# Nanobody design against a PWI domain protein from Rodentolepis nana

The target is a PWI domain-containing protein from Rodentolepis nana, and the sequence used may represent just one domain of it.

Target sequence: MLTGSIITLTPKARQELEKWCVNKLSAFQTGNVDIPTLISVLCDMEEDQDVLECIESSFGKSQRVSNFSKAFVEKRANLMGATA

Starting nanobody (VHH): QVQLVESGGGLVQAGGSLRLSCAASGRTSYILSMGWFRQAPGKEREFVAVVRFIVRRTDYAHSVKGRFTISRDNAKNTVYLQMNSLKPEDTAVYYCAVDRFPSRRGEDYYWGQGTQVTVSS

Modelled complex:
């Protein structure tokens, strides 16, 4: 019985996180970014710093990118906490 | 858990062309970029070209800009390096590289075994 794992997401929680990402990233200038691939990669990342670096490599460094990275980490943590 | 198969190396005269291929197989859902590095005898391995999968962006070493073109077949996780106007200085073992996660240094890269390119004058 494994609950409370930092990185454990159920399939339903992952789907919710992916939908949340689609909505949040719709505000970005996404011209040459493959958004579905980016979201899939982000959801697989375990380290918060990897999330930030991935978003920065996709959209450049900015406060908007930093804010999204923090929001993504918080959203994922909340979804993992809800799996209990 | 990513396997890389390189092909296309060989011997060519200066001014000639070669096309290298690298196909990735196995666990490819985490591939963020694929690219090429090269190593000449007595030198450190150096960056040649990269294509990034999430963004449609390529980057090149200054020494090969305008002569080399990296391209990607999205459906096959395969990249190609078209090398034109080859010079003796391009002689090296060319290694395909795959980066599975952003910005992790060194130890998360997957490398091919290398393919020899020899450019004669």
């Amino acid at each position: 019985m494994l609950t409370g794992s930092i990185i454990t997401l159920t399939p339903k929680a992952r789907q919710e996180l992916e939908k949340w990402c689609v909505n949040k990233l719709s505000a970005f200038q996404t011209g040459n970014v493959d958004i579905p691939t980016l979201i899939s990669v982000l959801c697989d990342m375990e380290e918060d710093q990897d999330v930030l670096e991935c978003i920065e490599s996709s959209f450049g460094k900015s406060q908007r990118v930093s804010n999204f990275s923090k929001a993504f980490v918080e959203k994922r943590a909340n979804l993992m906490g809800a799996t209990a | 858990q990513v396997q890389l198969v390189e092909s296309g190396g060989g011997l060519v005269q200066a001014g000639g062309s070669l096309r290298l291929s690298c196909a990735a197989s196995g666990r490819t859902s985490y591939i963020l970029s694929m690219g090429w590095f090269r190593q000449a005898p007595g030198k450190e391995r150096e960056f040649v070209a990269v294509v990034r999968f999430i963004v449609r962006r390529t980057d090149y070493a200054h020494s090969v800009k305008g002569r080399f073109t990296i391209s990607r077949d999205n459906a096959k996780n395969t990249v190609y390096l078209q090398m034109n106007s080859l010079k003796p200085e391009d002689t090296a073992v060319y290694y395909c590289a795959v980066d599975r996660f952003p910005s992790r240094r060194g130890e998360d890269y997957y490398w091919g075994q290398g393919t020899q390119v020899t450019v004669s004058s």

The site spans a loop from target Gly31 to Asp34, a helix carrying Thr37, Leu38, Val41 and Asp44, a turn at Met45 and Glu46, and a second helix carrying Asp50, Glu53, Cys54, Ser57 and Ser58. Numbering runs sequentially along each chain, without an antibody scheme.

Every structure and binding effect described here is computed, and none is measured. Each mutant is compared with the parent sequence, meaning the best design up to that point. The starting nanobody has no reliably predicted placement on the target.

## 1. Positions 30, 55, 102 and 103

The binder swaps are tyrosine 30 to phenylalanine, valine 55 to serine, proline 102 to valine and serine 103 to asparagine. The old residues have no assignable contacts. The combination is computed to be unfavorable. The mutant also lacks a dependable placement, so contacts offer no explanation.

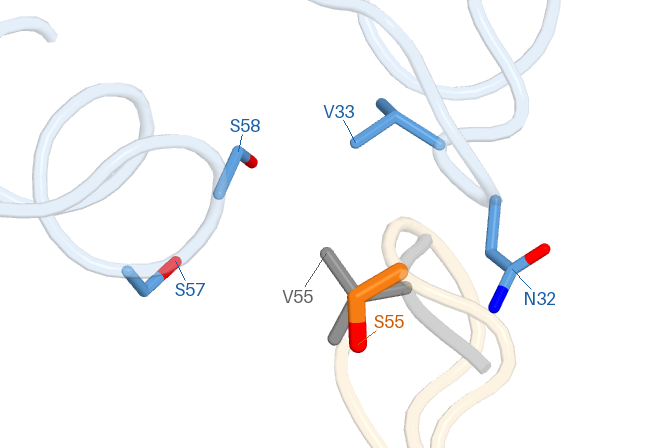
Valine 55 to serine near target Asn32, Val33, Ser57 and Ser58, with the old side chain gray, the new one orange and target residues blue. The close-ups each come from a single predicted structure, whose polar contacts are dashed; the text counts only contacts that most of the models share.

## 2. Positions 30, 54, 57 and 103

Again from the unplaced start, the binder changes tyrosine 30 to arginine, isoleucine 54 to valine, arginine 57 to glycine and serine 103 to lysine. This set is computed to be strongly favorable and becomes the parent sequence.

A defined interface appears. In CDR1, Arg30 lies against target Val41, Asp44 and Met45. In CDR2, Val54 rests on target Leu38 and forms a backbone-to-backbone hydrogen bond with target Asp34. Binder Gly57 and Lys103 make no lasting contact. A compact valine may let the backbones approach, and arginine plausibly suits an acidic surface, but no swap is tested alone.

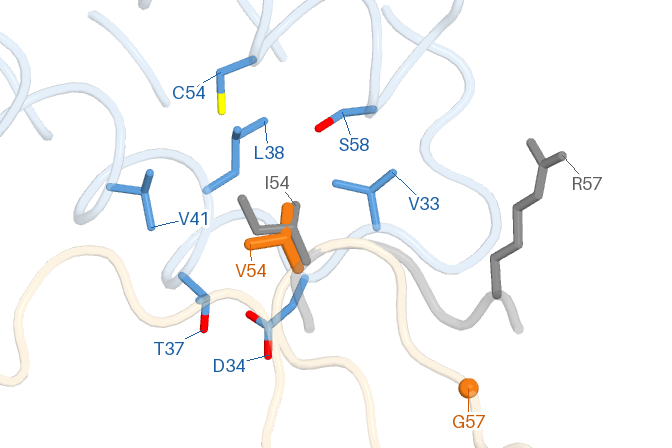
Isoleucine 54 to valine and arginine 57 to glycine, with target Asp34, Thr37, Leu38 and Val41.

## 3. Positions 30, 55, 101 and 102

This mutant takes arginine 30 to tryptophan, valine 55 to isoleucine, phenylalanine 101 to leucine and proline 102 to alanine. In the parent sequence, Arg30 meets target Val41, Asp44 and Met45, and Val55 meets target Ser58. Phe101 covers target Met45, Asp50, Glu53 and Cys54, while Pro102 touches target Asp50.

The result is computed to be unfavorable. Trp30 loses target Val41, Leu101 keeps only target Met45 and Asp50, and Ala102 loses contact. Ile55 adds target Ser57 and binder Arg105 gains a salt bridge to target Asp50, but thinner coverage of the helices probably outweighs these gains.

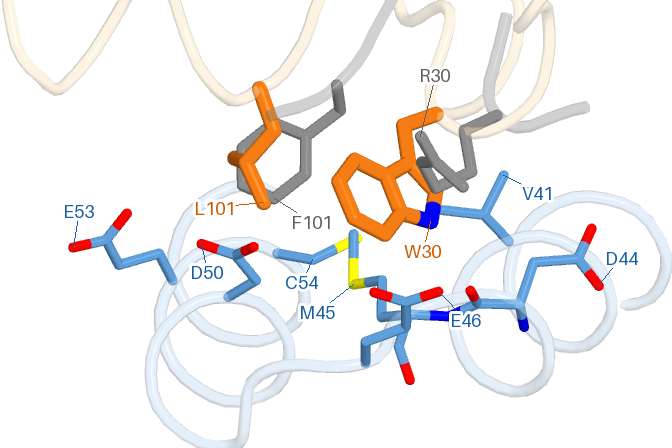
Phenylalanine 101 to leucine and arginine 30 to tryptophan, with target Val41, Asp44, Met45, Asp50 and Cys54.

## 4. Positions 54, 56 and 101

The swaps are valine 54 to threonine, arginine 56 to tyrosine and phenylalanine 101 to tyrosine. Val54 holds target Asp34 and Leu38, and Phe101 spans target Met45, Asp50, Glu53 and Cys54. Arg56 lies along target Asn32 and Asp34, with a backbone hydrogen bond to the first and a salt bridge to the second.

Together they are computed to be strongly unfavorable, and the placement becomes uncertain. Removing the charge pair and setting a hydroxyl beside the target's nonpolar Leu38 could both contribute.

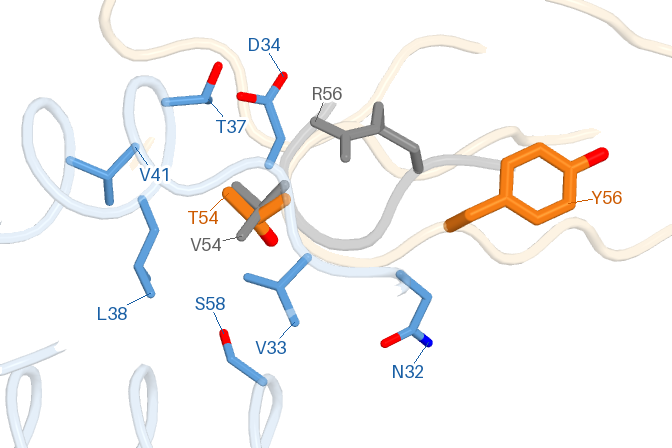
Valine 54 to threonine and arginine 56 to tyrosine, with target Asn32, Asp34 and Leu38.

## 5. Positions 102 and 104

In CDR3, proline 102 goes to tyrosine and arginine 104 to asparagine. Both old residues meet target Asp50, the arginine through a salt bridge. The pair is computed to be unfavorable. Tyr102 touches target Ser57 instead, and Asn104 has no steady partner. Losing proline's restraint on the loop may matter, though the swaps are not separated.

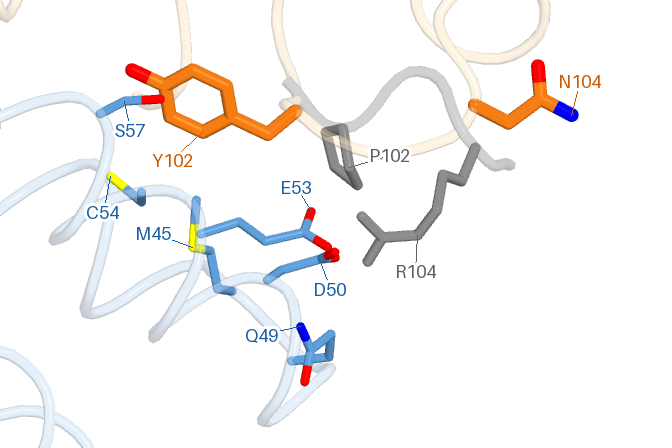
Proline 102 to tyrosine and arginine 104 to asparagine, with target Asp50, Glu53 and Ser57.

## 6. Positions 100 and 104

Here arginine 100, which has no stable target contact, changes to lysine, and arginine 104, salt-bridged to target Asp50, changes to glycine. The mutant is computed to be favorable and is the new parent sequence.

Neither new residue holds the target, but their neighbors shift. Binder Pro102 gains target Met45 and Glu53 as Phe101 leaves target Met45 and Asp50, and Leu32 takes over target Val41 from Arg30. Glycine's flexibility may let CDR3 reseat. The Arg104 salt bridge appears dispensable, so its loss alone is unlikely to explain mutant 5.

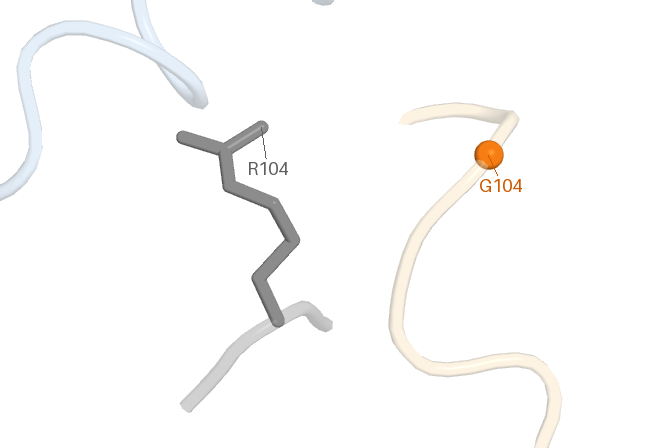
Arginine 104 to glycine, with no target residue close enough to draw.

## 7. Positions 101, 105 and 106

The binder changes phenylalanine 101 to glycine, arginine 105 to leucine and glycine 106 to alanine. Only Arg105 has a steady contact, a salt bridge to target Asp50. The effect is computed to be strongly unfavorable. None of the new residues engages the target, and binder Arg56 stops resting against target Asn32. Altered loop shape could be involved, but the contacts do not establish a cause.

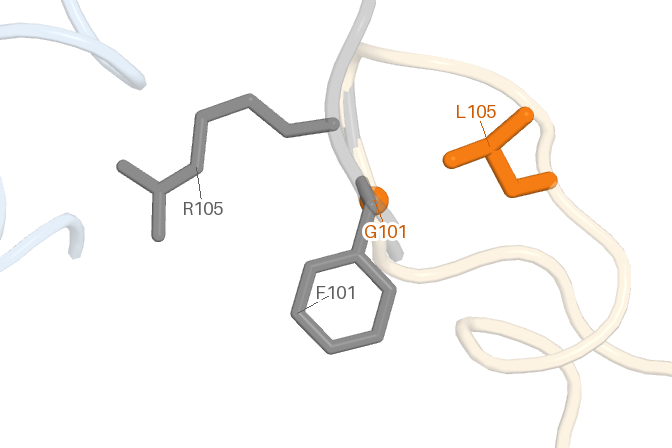
Arginine 105 to leucine and phenylalanine 101 to glycine, with no target residue within drawing range.

## 8. Positions 53, 56, 102 and 104

This mutant carries phenylalanine 53 to leucine, arginine 56 to glutamate, proline 102 to valine and glycine 104 to arginine. Phe53 grazes target Asp34 and Thr37, and Arg56 grips target Asn32 and Asp34. Pro102 sits on target Met45, Asp50, Glu53 and Cys54, while Gly104 is free.

These swaps are computed to be highly unfavorable, leaving no trustworthy placement. Glutamate would be expected to repel target Asp34, and the proline is lost too.

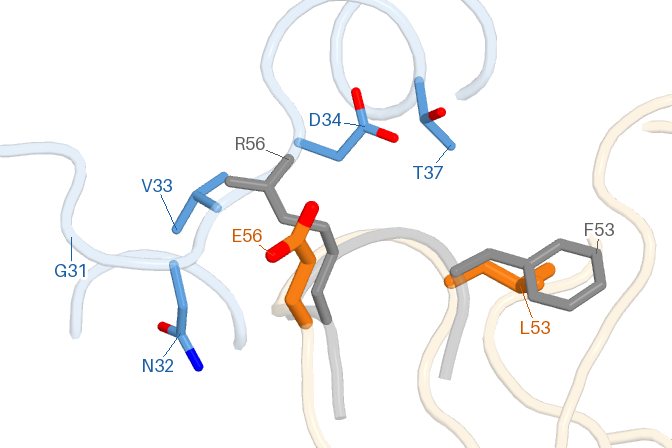
Arginine 56 to glutamate and phenylalanine 53 to leucine, with target Asn32, Asp34 and Thr37.

## 9. Positions 32, 53, 56 and 105

The swaps are leucine 32 to isoleucine, phenylalanine 53 to aspartate, arginine 56 to leucine and arginine 105 to asparagine. Leu32 touches target Val41 and Phe53 brushes target Asp34 and Thr37. Arg56 and Arg105 pair with target Asp34 and Asp50, respectively.

By a wide margin, the mutant is computed to be unfavorable, and it finds no settled position. Removing two positive charges and adding a negative one probably suits this acidic site poorly.

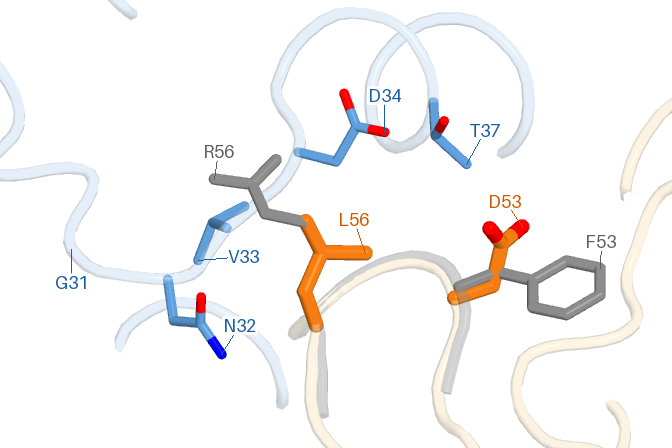
Arginine 56 to leucine and phenylalanine 53 to aspartate, with target Asn32, Asp34 and Thr37.

## 10. Positions 53 and 56

Phenylalanine 53, lightly touching target Asp34 and Thr37, becomes tryptophan. Arginine 56, bonded to target Asn32 and Asp34, becomes tyrosine. The pair is computed to be strongly unfavorable.

Trp53 settles on target Thr37. Tyr56 keeps the backbone hydrogen bond to target Asn32 but cannot form the salt bridge, a likely cost. Elsewhere, binder Arg30 gains a hydrogen bond to the target Asp44 backbone, Leu32 leaves target Val41, and Phe101 replaces Pro102 on target Met45 and Asp50.

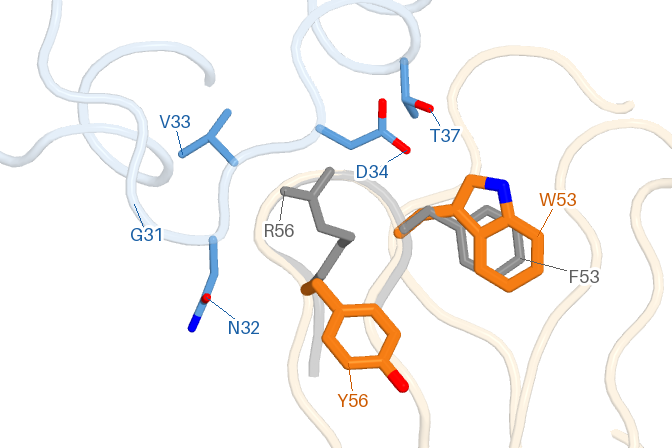
Arginine 56 to tyrosine and phenylalanine 53 to tryptophan, with target Asn32, Asp34 and Thr37.

## 11. Positions 33, 53, 100 and 103

The binder takes serine 33 to alanine, phenylalanine 53 to tryptophan, lysine 100 to glutamine and lysine 103 to arginine. Ser33 and Lys100 have no steady partners, Phe53 skims target Asp34 and Thr37, and Lys103 skims target Glu53.

The outcome is computed to be unfavorable. Trp53 keeps the faint contacts, while the other new residues hold nothing. Binder Phe101 again displaces Pro102 from target Met45 and Asp50, and Arg30 loses target Met45. Trp53 costs less in this company than in mutant 10, which supports a role for Arg56 there.

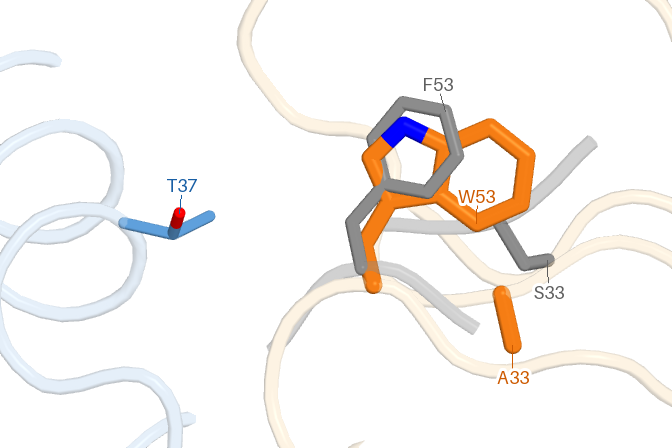
Phenylalanine 53 to tryptophan and serine 33 to alanine, with target Thr37.

## 12. Positions 55 and 102

The swaps are valine 55 to isoleucine and proline 102 to arginine. Val55 touches target Ser58, and Pro102 covers target Met45, Asp50, Glu53 and Cys54. This mutant is computed to be markedly unfavorable.

Ile55 retains its contact, but Arg102 only grazes target Asp50. Binder Phe101 moves onto target Met45 and Asp50, and Arg30 regains target Val41. Proline's compact ring seems to matter more here than a complementary charge.

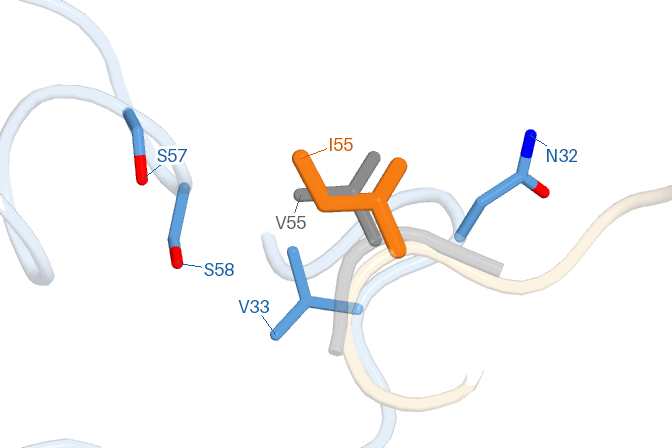
Valine 55 to isoleucine, with target Asn32, Val33, Ser57 and Ser58.

## 13. Positions 101, 105 and 109

This mutant combines phenylalanine 101 to glycine, arginine 105 to leucine and tyrosine 109 to leucine. Arg105 forms a salt bridge with target Asp50, and the other two lack steady contacts. The combination is computed to be strongly favorable and becomes the parent sequence.

The new residues stay off the target. Binder Arg30 now pairs with target Asp50, Lys103 gains target Ser57, and Pro102 gives up target Met45. Mutant 7 shares the first two swaps, so the difference lies in having Leu109, keeping Gly106, or both. An indirect effect on CDR3 shape is plausible.

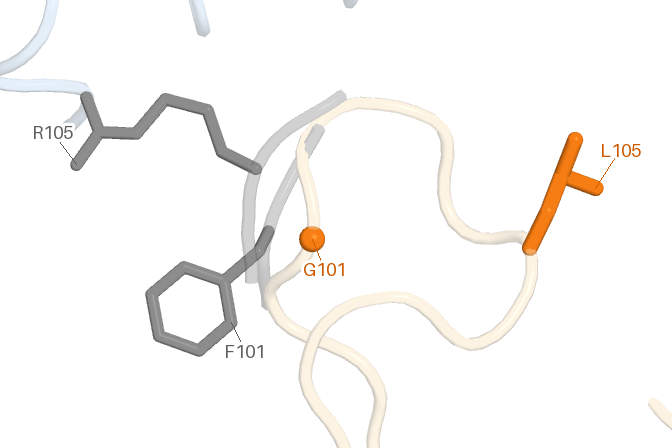
Arginine 105 to leucine and phenylalanine 101 to glycine, with no target residue near enough to show.

## 14. Positions 29, 53, 102 and 103

The swaps are serine 29 to arginine, phenylalanine 53 to glutamate, proline 102 to glutamate and lysine 103 to leucine. Ser29 brushes target Asp44, and Phe53 brushes target Asp34 and Thr37. Pro102 rests on target Asp50 and Glu53, and Lys103 on target Glu53 and Ser57.

The set is computed to be strongly unfavorable, with no reliable placement. Both glutamates would face acidic target residues, making repulsion a likely contributor.

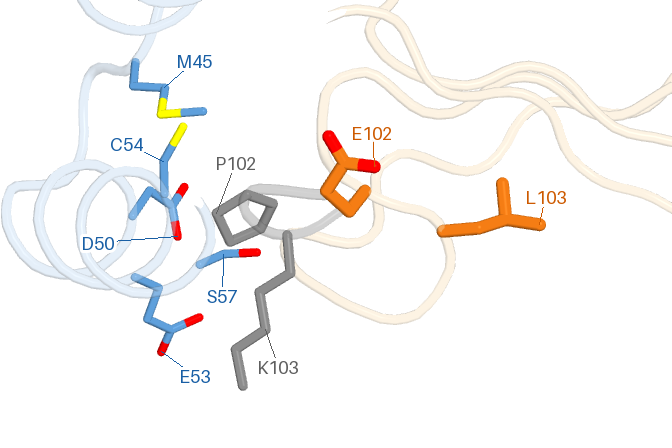
Proline 102 to glutamate and lysine 103 to leucine, with target Asp50, Glu53 and Ser57.

## 15. Positions 30, 53 and 55

Here the binder changes arginine 30 to proline, phenylalanine 53 to glutamine and valine 55 to glycine. Arg30 lies on target Met45 and pairs with target Asp50. Phe53 lightly meets target Asp34 and Thr37, and Val55 meets target Ser58.

Computed to be highly unfavorable, the mutant has no dependable position. Proline cannot supply the salt bridge and glycine has no side chain to pack, so CDR1 and CDR2 may both lose their hold.

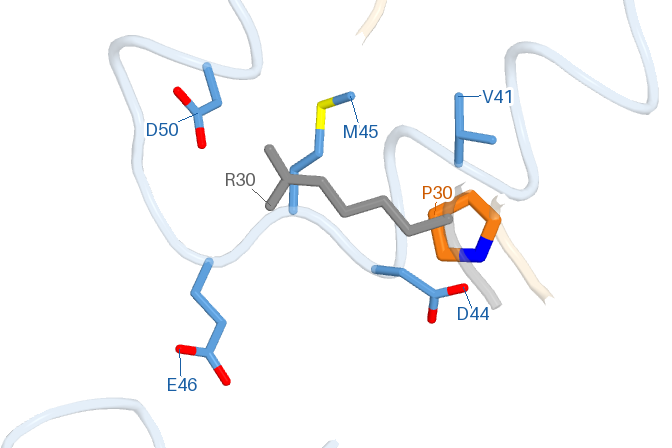
Arginine 30 to proline, with target Val41, Asp44, Met45 and Asp50.

## 16. Positions 52, 100, 103 and 106

The swaps are arginine 52 to glycine, lysine 100 to leucine, lysine 103 to arginine and glycine 106 to isoleucine. Only Lys103 has steady contacts, with target Glu53 and Ser57. The result is computed to be strongly unfavorable.

Arg103 moves to a salt bridge with target Asp50, and the other new residues remain unengaged. Binder Ser29 gains a hydrogen bond to target Asp44, while Leu32 loses target Met45. Contacts hardly explain so large a drop; lost positive charge or distorted loops might.

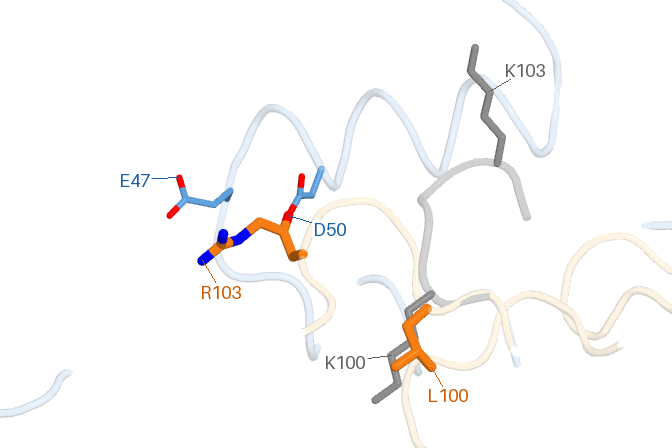
Lysine 103 to arginine and lysine 100 to leucine, with target Glu47 and Asp50.

## 17. Positions 55 and 102

Valine 55, against target Ser58, changes to histidine, and proline 102, against target Asp50 and Glu53, changes to aspartate. The two are computed to be strongly unfavorable, and the placement is no longer reliable. Aspartate probably both loosens the loop and repels the target's carboxylates, while histidine may crowd target Ser58.

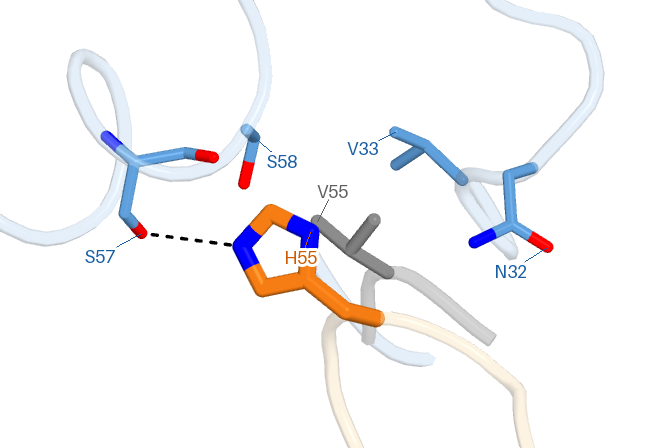
Valine 55 to histidine, with target Asn32, Val33, Ser57 and Ser58.

## The resulting design

The best design is mutant 13, which also carries the swaps of mutants 2 and 6. It is computed to be strongly favorable relative to the start and has a confidently predicted interface.

Final sequence: QVQLVESGGGLVQAGGSLRLSCAASGRTSRILSMGWFRQAPGKEREFVAVVRFVVRGTDYAHSVKGRFTISRDNAKNTVYLQMNSLKPEDTAVYYCAVDKGPKGLGEDLYWGQGTQVTVSS

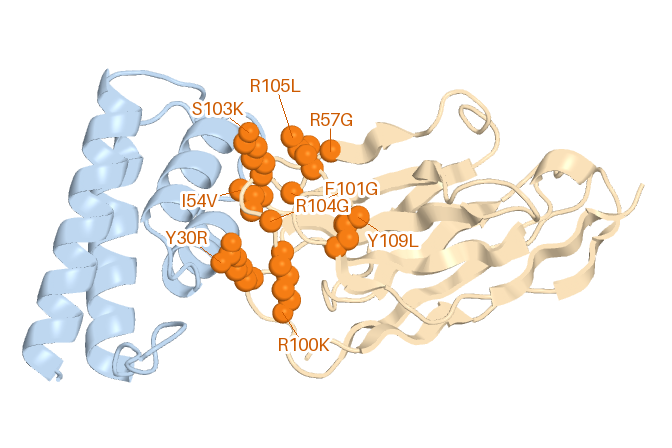
The whole final complex, with the target pale blue, the binder pale orange and side chains that differ from the start as orange spheres.

## What the predictions favor

Because swaps always come in groups, these preferences are inferences. In CDR2, the predictions favor Arg56 paired with target Asp34 and small nonpolar side chains at 54 and 55, against target Leu38 and Ser58. Binder Val54 and Arg56 also make backbone hydrogen bonds to target Asp34 and Asn32.

In CDR1, they favor Arg30 reaching across target Met45 to Asp50, and nonpolar Leu32 on target Val41 and Met45. In CDR3, they favor compact Pro102 against target Asp50 and Glu53, with long, positive Lys103 along target Glu53 and Ser57. Binder glycines at 101, 104 and 106, together with Leu109, may help indirectly through loop shape.

The predictions argue against acidic residues at binder positions 53, 56 and 102, and against replacing Arg56 or Pro102, since every mutant that does so fares worse. Positive charge appears useful where it fits the site, but an added salt bridge does not by itself predict stronger binding.